User: What is the target, and where does the binder sit on it?

Expert: It is bacterial S-adenosylmethionine decarboxylase proenzyme, precursor of an enzyme in polyamine synthesis. The site combines an exposed strand edge with the neighboring helix.

User: Here are the target and a 67-residue minibinder.

Target: MNRDPLFECEIKLGTHIIVDAWGCPQNLLNDKETIAYITREAVRVSGATLINLCVHRFSPHGITATATLAESHLAIHTWPEHGYLGMDLFFCGAGAPDWAAKYVILTSEASTIEIRELSRGMLPIR

Starting design: MVEVMSIEDIMRMMSEVSDKLKPGESFRKVAKTPGGKNYLFDFIKIDKDENVIIIRVITDEEAEELQ

Backbone model:
């Protein structure tokens, strides 16, 4: 019985960056205008092309910002009551997606942050 | 003494370290902003497809001990 080996791929279709940020100021996390500004600037510094930005503030607190990009997406979710900001960025184009993540991290004023970067859509090298 | 770095320099340093690490390697660095806030960075390259950065705000005393 012949089994084809699963080749490790050096070509990827996208990069997924996932951020958990804790200890953020509650007022920052619940300010819709501030979160919208941070999101737009993160897109700009990454070199991505913004197609649409939706920002929604929940009652009694919390904000979700979702940005549709030509290069896929950036989303931010906040839990002001826990001092928490979650972000994910899927990027499949040219640019600097890590700069978007770093911008959000450094402007969130978090005291503890974990960033994971994952390769997605791995293709076999022929 | 802990190196003072602009926010832009910190962002550049994070990219440069992440680009240089090989699978199974890690690197730790302390940096201070002009506003006086100290950051401890732990860079971890899990494998070729995954890397992790852990960032904590630390005290002046902790930053000097980790130099």
């Amino acid at each position: 019985m012949n089994r084809d080996p699963l080749f490790e791929c050096e070509i990827k279709l996208g990069t997924h960056i996932i951020v958990d940020a804790w200890g953020c100021p509650q007022n920052l996390l619940n300010d819709k205008e501030t979160i919208a500004y941070i999101t737009r600037e993160a897109v700009r510094v990454s070199g991505a092309t913004l197609i649409n930005l939706c920002v929604h503030r929940f009652s009694p607190h919390g904000i979700t910002a979702t940005a549709t990009l030509a290069e896929s997406h950036l989303a931010i979710h906040t839990w002001p009551e826990h001092g928490y900001l979650g972000m994910d960025l899927f990027f499949c184009g040219a640019g600097a997606p890590d700069w978007a993540a770093k911008y959000v991290i450094l402007t969130s004023e978090a005291s503890t942050i974990e960033i994971r970067e994952l390769s997605r859509g791995m293709l076999p090298i022929r | 003494m802990v190196e003072v770095m602009s926010i832009e320099d910190i962002m550049r340093m994070m990219s440069e370290v992440s680009d240089k690490l090989k699978p199974g390697e890690s690197f730790r660095k302390v940096a201070k902003t002009p506003g006086g806030k100290n950051y401890l960075f732990d860079f971890i390259k899990i494998d070729k497809d995954e890397n992790v950065i852990i960032i904590r705000v630390i005290t002046d005393e902790e930053a000097e001990e980790l130099q």

How do they meet?

Expert: The binder's third strand pairs with the target's strand from Ser111 to Ser119, through backbone hydrogen bonds from binder residues 49, 51, 53, 55 and 57. The binder's first helix lays Ile7, Met11, Met14 and Ser15 against the target helix bearing Asp98, Trp99, Lys102 and Leu106. All structures and binding effects here are computed, and none is measured.

User: Each mutant is made from the best design so far and compared with it, and substitutions are always in the binder. What does Ser6→Asn/Ser15→Asp do?

Expert: Predicted binding is essentially unchanged, so the starting design stays. Neither residue at position 6 keeps a steady contact. Ser15 hydrogen-bonds to the target's Asp98 and Lys102, whereas Asp15 forms a salt bridge with Lys102 and a hydrogen bond to Trp99. It also brings negative charge near Asp98, which may offset the gain.

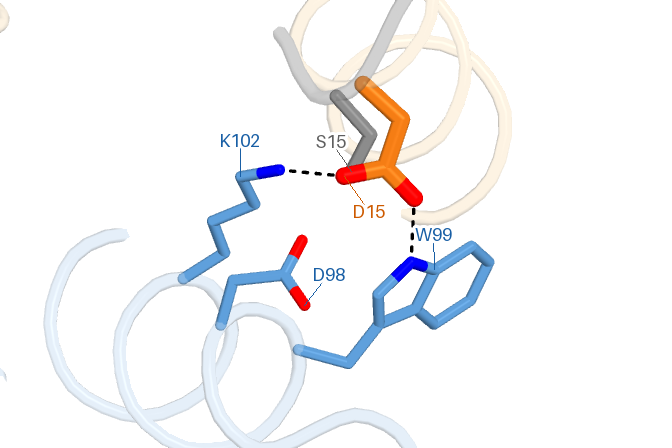
Ser15→Asp beside the target's Asp98, Trp99 and Lys102, with the old side chain gray, the new one orange and target residues blue. Throughout, dashed lines are the polar contacts of just the one model drawn; the text follows the consensus of the predictions, so the two can differ.

User: What about Met14→Gln/Glu50→Lys?

Expert: The calculation strongly disfavors it. Met14 lies against the target's Lys102 and Glu50 against its Leu118, but the mutant cannot be placed reliably. Losing a hydrophobic side chain or reversing a charge could each be responsible.

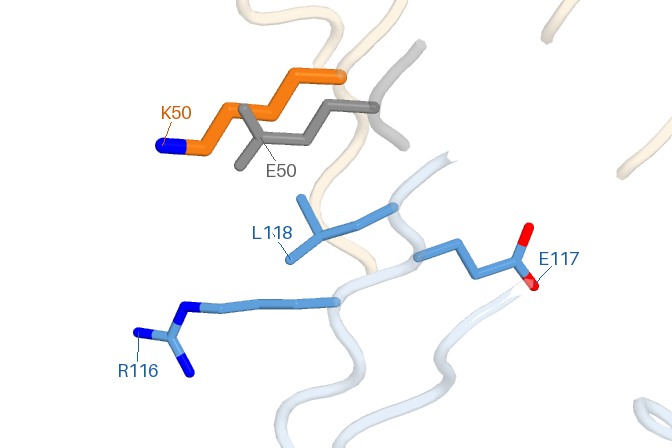
Glu50→Lys with the target's Arg116, Glu117 and Leu118.

User: And Val52→Ala/Arg56→Leu?

Expert: This pair is predicted to weaken binding greatly. Val52 rests on the target's Glu114 and Arg116, while alanine only grazes Ile115 and Arg116. Leu56 sits closer against the target's Thr112 than arginine does. Lost contact at 52 is a plausible cause, though the substitutions are not separated.

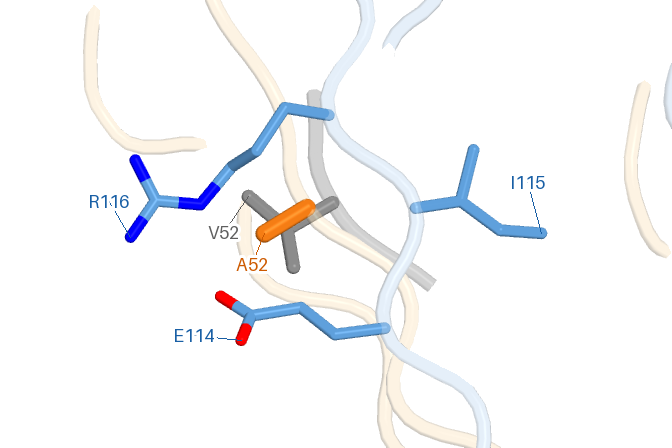
Val52→Ala with the target's Glu114, Ile115 and Arg116.

User: How does Arg56→Thr fare?

Expert: It makes little difference to the calculation and is not kept. Both side chains merely brush the target's Ser111 and Thr112, suggesting that arginine's length and charge are dispensable here.

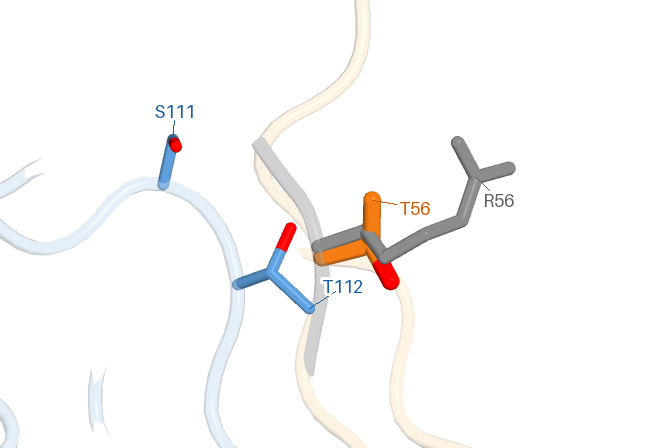
Arg56→Thr with the target's Ser111 and Thr112.

User: What happens with Val52→Tyr?

Expert: The predicted stability of the complex hardly moves, and valine stays. Tyrosine covers the same target residues, Glu114 and Arg116, and adds a hydrogen bond to Glu114. There seems to be room for a ring, but an exposed hydrogen bond competes with water and may be worth little.

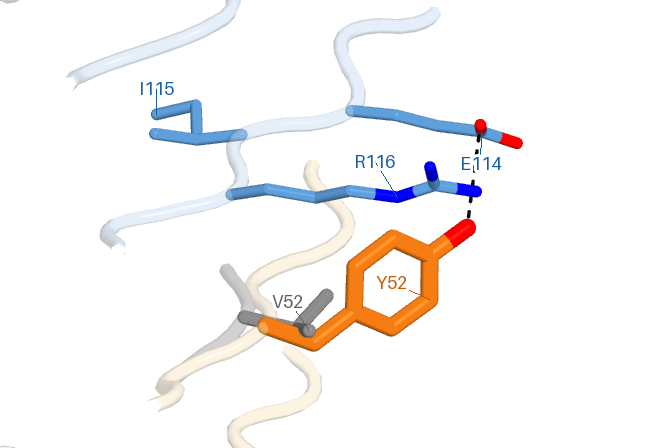
Val52→Tyr with the target's Glu114, Ile115 and Arg116.

User: And Glu50→Asp/Arg56→Leu?

Expert: Together they are predicted to destabilize the complex severely. Asp50 keeps contact with the target's Leu118 and forms a salt bridge with Arg116, and Leu56 again settles against Thr112, so the contacts do not explain the drop. Leu56 is common to two poor mutants, which makes it suspect without isolating it.

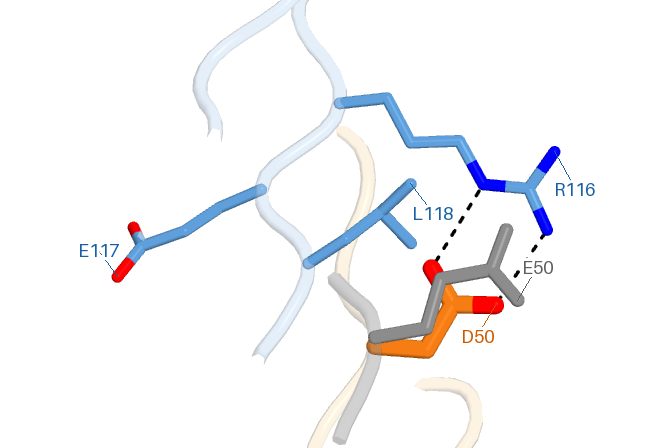
Glu50→Asp with the target's Arg116, Glu117 and Leu118.

User: What does Glu50→Lys/Val57→Tyr give?

Expert: It is heavily disfavored by the calculation, which finds no trustworthy arrangement of the complex. In the starting design, Glu50 touches the target's Leu118, and Val57 closes the strand pairing at Ser111. A positive charge near the target's Arg116, or a bulky ring at the strand's end, might disturb that pairing.

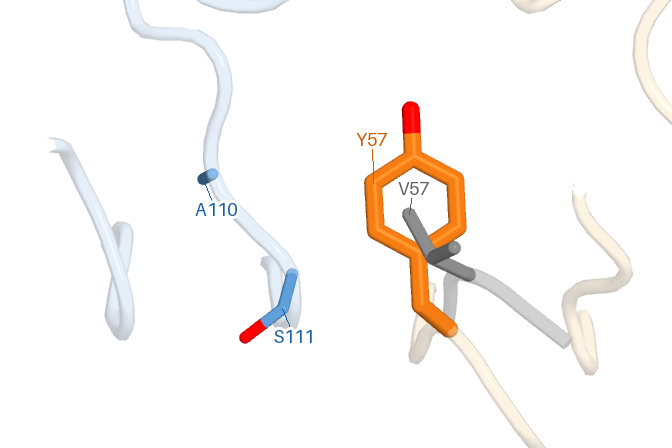
Val57→Tyr with the target's Ala110 and Ser111.

User: What about Ile53→Thr?

Expert: It is predicted to strengthen binding, and this mutant becomes the best design so far. Both residues touch the target's Ile115 and hydrogen-bond to it through the backbone, so these contacts offer no clear reason. Threonine retains the beta-branched shape that suits strands, and its smaller size may fit better.

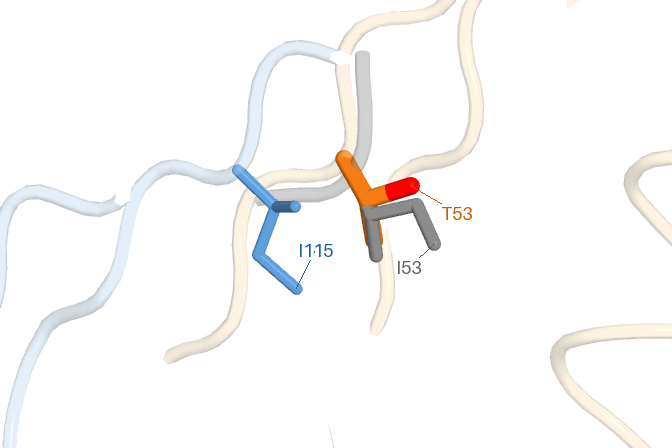
Ile53→Thr with the target's Ile115.

User: How does Glu50→Asp do alone?

Expert: The calculation disfavors it. With Thr53 in place, Glu50 lies along the target's Arg116 and Leu118 and forms a salt bridge with Arg116. Aspartate keeps the bridge and the Leu118 contact but no longer lies along the arginine. Although binder Asp49 gains a hydrogen bond to the target's Ser119, glutamate's extra reach appears to matter more.

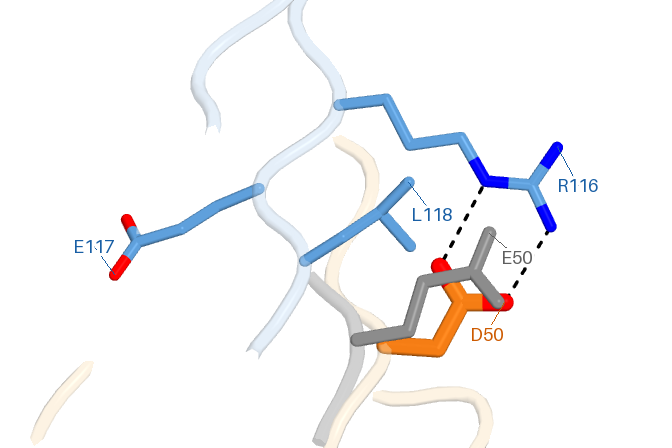
Glu50→Asp with the target's Arg116, Glu117 and Leu118.

User: And Met11→Phe/Asp49→Asn?

Expert: The pair is predicted to stabilize the complex, and both substitutions carry forward with Thr53. Phe11 keeps methionine's contacts with the target's Trp99, Lys102 and Leu106 and also reaches Ile105. Asn49 preserves the backbone bond to Ser119, adds contact with Met122 and removes a negative charge near the target's Glu10.

Elsewhere, binder Met14 loses touch with Lys102, Ser15 with Asp98, and Ile55 with Ile113. Fuller hydrophobic contact and reduced repulsion could both outweigh those losses.

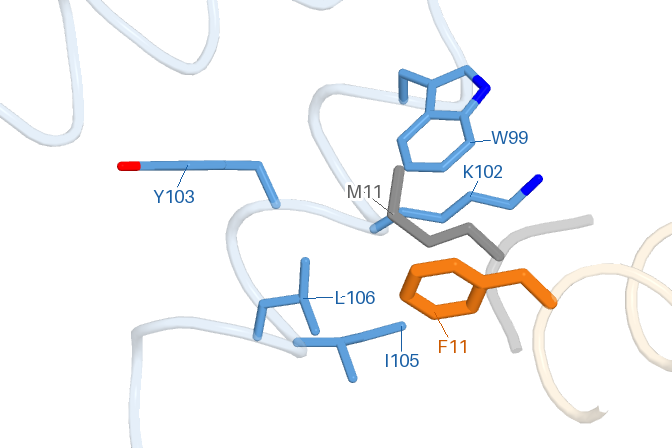
Met11→Phe among the target's Trp99, Lys102, Tyr103, Ile105 and Leu106.

User: What is the effect of Lys48→Tyr/Glu50→Asn?

Expert: Binding is predicted to weaken. Lys48 forms a salt bridge with the target's Glu10, whereas tyrosine just skims Ser119. Asn50 still touches Leu118 but lacks glutamate's bridge to Arg116. The lost charge pairs probably explain the result, in unknown shares.

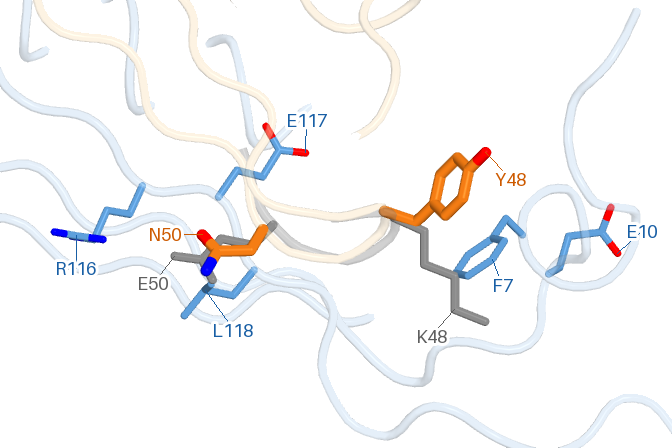
Lys48→Tyr/Glu50→Asn with the target's Phe7, Glu10, Arg116, Glu117 and Leu118.

User: And Asn49→Ala/Val52→Tyr?

Expert: This mutant is disfavored by the calculation. Ala49 keeps the backbone bond to the target's Ser119 but gives up asparagine's snug fit against Ser119 and Met122. Tyr52 hydrogen-bonds to Glu114 and rests on Arg116. Since Tyr52 alone is neutral in the starting design, alanine is the likelier cause, though the background differs.

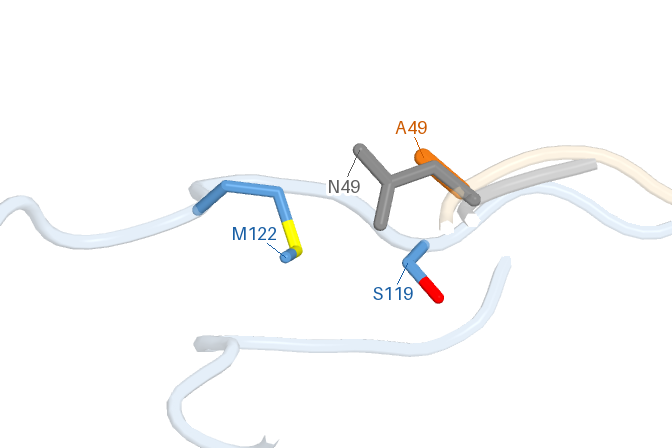
Asn49→Ala with the target's Ser119 and Met122.

User: What does Ile55→Asn do?

Expert: It is predicted to destabilize the complex sharply, leaving the binder's placement uncertain. Ile55 leans against Ile105 of the target's helix while its backbone pairs with Ile113. Asparagine is polar and less suited to strands, so it plausibly undermines both roles.

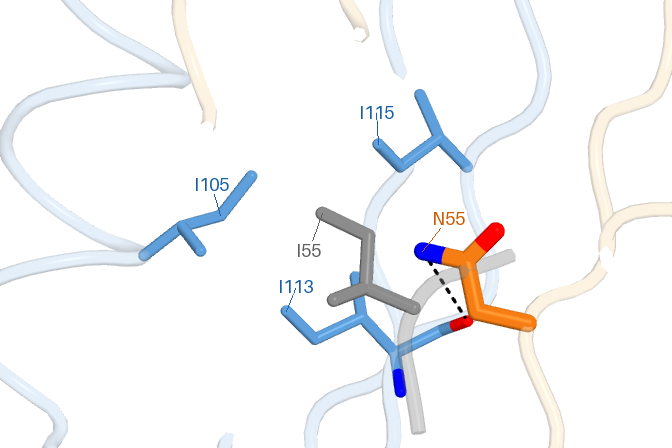
Ile55→Asn with the target's Ile105, Ile113 and Ile115.

User: How about Phe11→Trp/Arg56→Tyr?

Expert: A large weakening of binding is predicted. Trp11 keeps the target's Lys102 and Ile105 but trades Trp99 and Leu106 for Ile115. Binder Ser15 loses its hydrogen bond to Lys102, while Ile55 regains contact with Ile113. Tyr56 touches Thr112, as arginine does in the best design so far. The larger ring at 11 may shift the helix, but Tyr56 could also contribute.

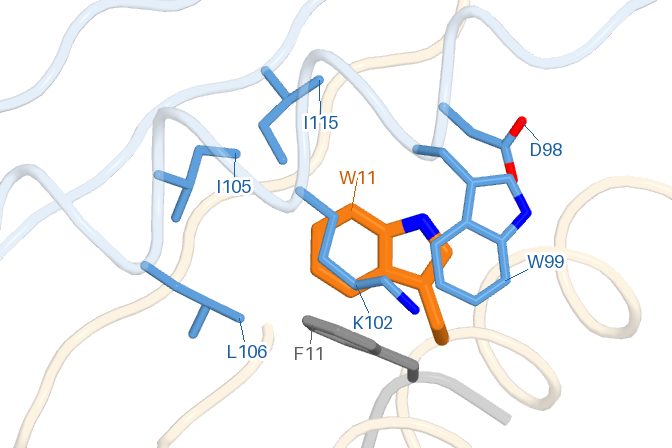
Phe11→Trp among the target's Asp98, Trp99, Lys102, Ile105, Leu106 and Ile115.

User: And Thr53→Ser?

Expert: The calculation disfavors it by a wide margin. Serine keeps the backbone bond to the target's Ile115 and lies against that residue, so local contacts do not account for the loss. Farther away, binder Phe11 loses the target's Trp99 and Ile55 gains Ile113, hinting at a shifted fit. Position 53 may need a branched side chain that is also small.

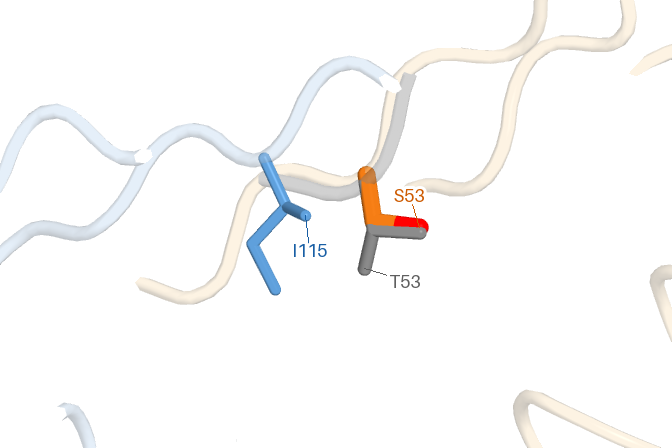
Thr53→Ser with the target's Ile115.

User: What happens with Phe11→Met/Thr53→Ile?

Expert: Restoring these starting residues is predicted to destabilize the complex. Met11 touches the target's Trp99 and Lys102, with a backbone hydrogen bond to the latter, but misses Ile105 and Leu106. Ile53 keeps the backbone bond to Ile115. The result fits the earlier preference for threonine and leaves phenylalanine's own contribution unresolved.

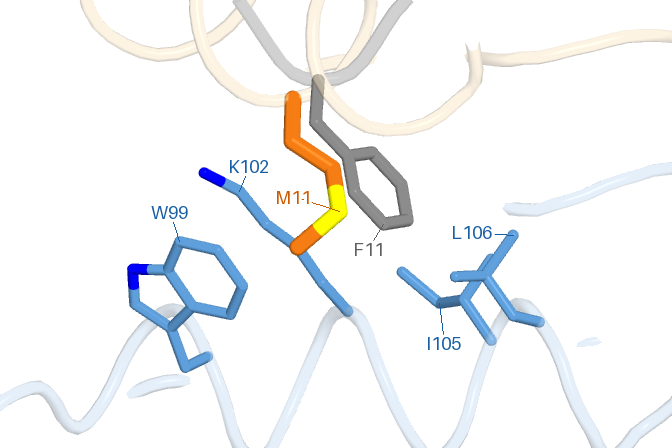
Phe11→Met with the target's Trp99, Lys102, Ile105 and Leu106.

User: What about Glu50→Lys by itself?

Expert: It is predicted to weaken binding. Lysine still touches the target's Leu118 but replaces the salt bridge to Arg116 with a like charge. The loss is milder than in the double mutants containing Lys50, so their other substitutions, or their different background, probably matter too.

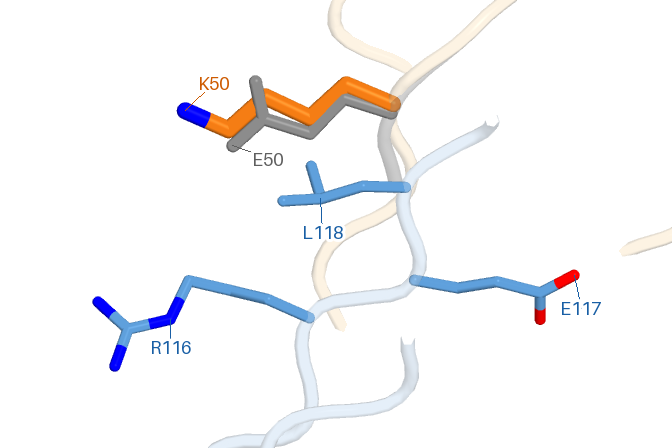
Glu50→Lys with the target's Arg116, Glu117 and Leu118.

User: And Ser15→Asp by itself?

Expert: The calculation favors it, and it is kept. Serine's hydrogen bond to the target's Lys102 becomes a salt bridge, though Asp98 remains close. In the best design so far, Ser15 has already lost its bond to Asp98, so the exchange may cost less than in the neutral Ser6→Asn/Ser15→Asp mutant. The absence of Asn6 could also matter.

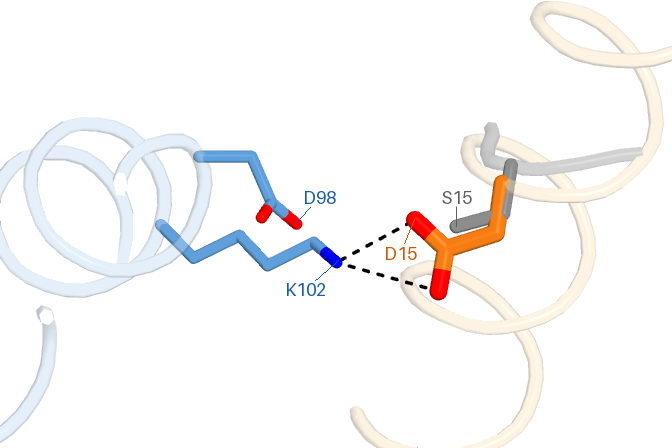
Ser15→Asp with the target's Asp98 and Lys102.

User: Which design is best overall?

Expert: The one carrying Met11→Phe/Ser15→Asp/Asp49→Asn/Ile53→Thr. It is strongly favored over the start by the calculation, and its interface is modelled with confidence.

Final design: MVEVMSIEDIFRMMDEVSDKLKPGESFRKVAKTPGGKNYLFDFIKIDKNENVTIIRVITDEEAEELQ

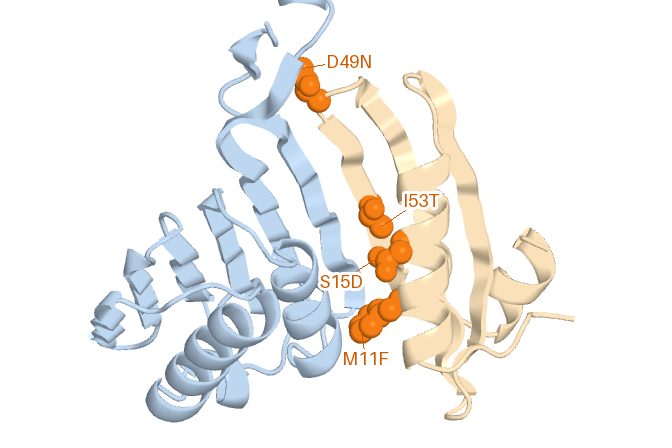
The final complex, with the target pale blue, the binder pale orange and side chains that differ from the start as orange spheres.

User: So what does this target want from a binder?

Expert: The predictions favor a strand paired along the target's Ser111 to Ser119, with a hydrophobic helix face beside it. On the binder's strand, they favor hydrophobic Ile55 against the target's Ile105 and small, branched threonine at 53 opposite Ile115. Position 52 accepts valine or tyrosine, position 56 accepts arginine or threonine, and Val57 completes the pairing.

On the binder's helix, the favored design sets Ile7, Phe11 and Met14 against the target's patch of Trp99, Lys102, Ile105 and Leu106. Around this core, the predictions favor matched charges: binder Asp15 with target Lys102, Glu50 with Arg116, and Lys48 with Glu10. Neutral Asn49 fits against the target's Ser119 and Met122, although its benefit, like that of Phe11, is seen only in combination.

They argue against asparagine at 55, serine at 53, and a shorter or positive side chain at 50. Gln14, Trp11, Tyr48, Ala49, Asn50, Ala52, Leu56, Tyr56 and Tyr57 in the binder call for caution, with less certainty, because each appears only in disfavored double mutants.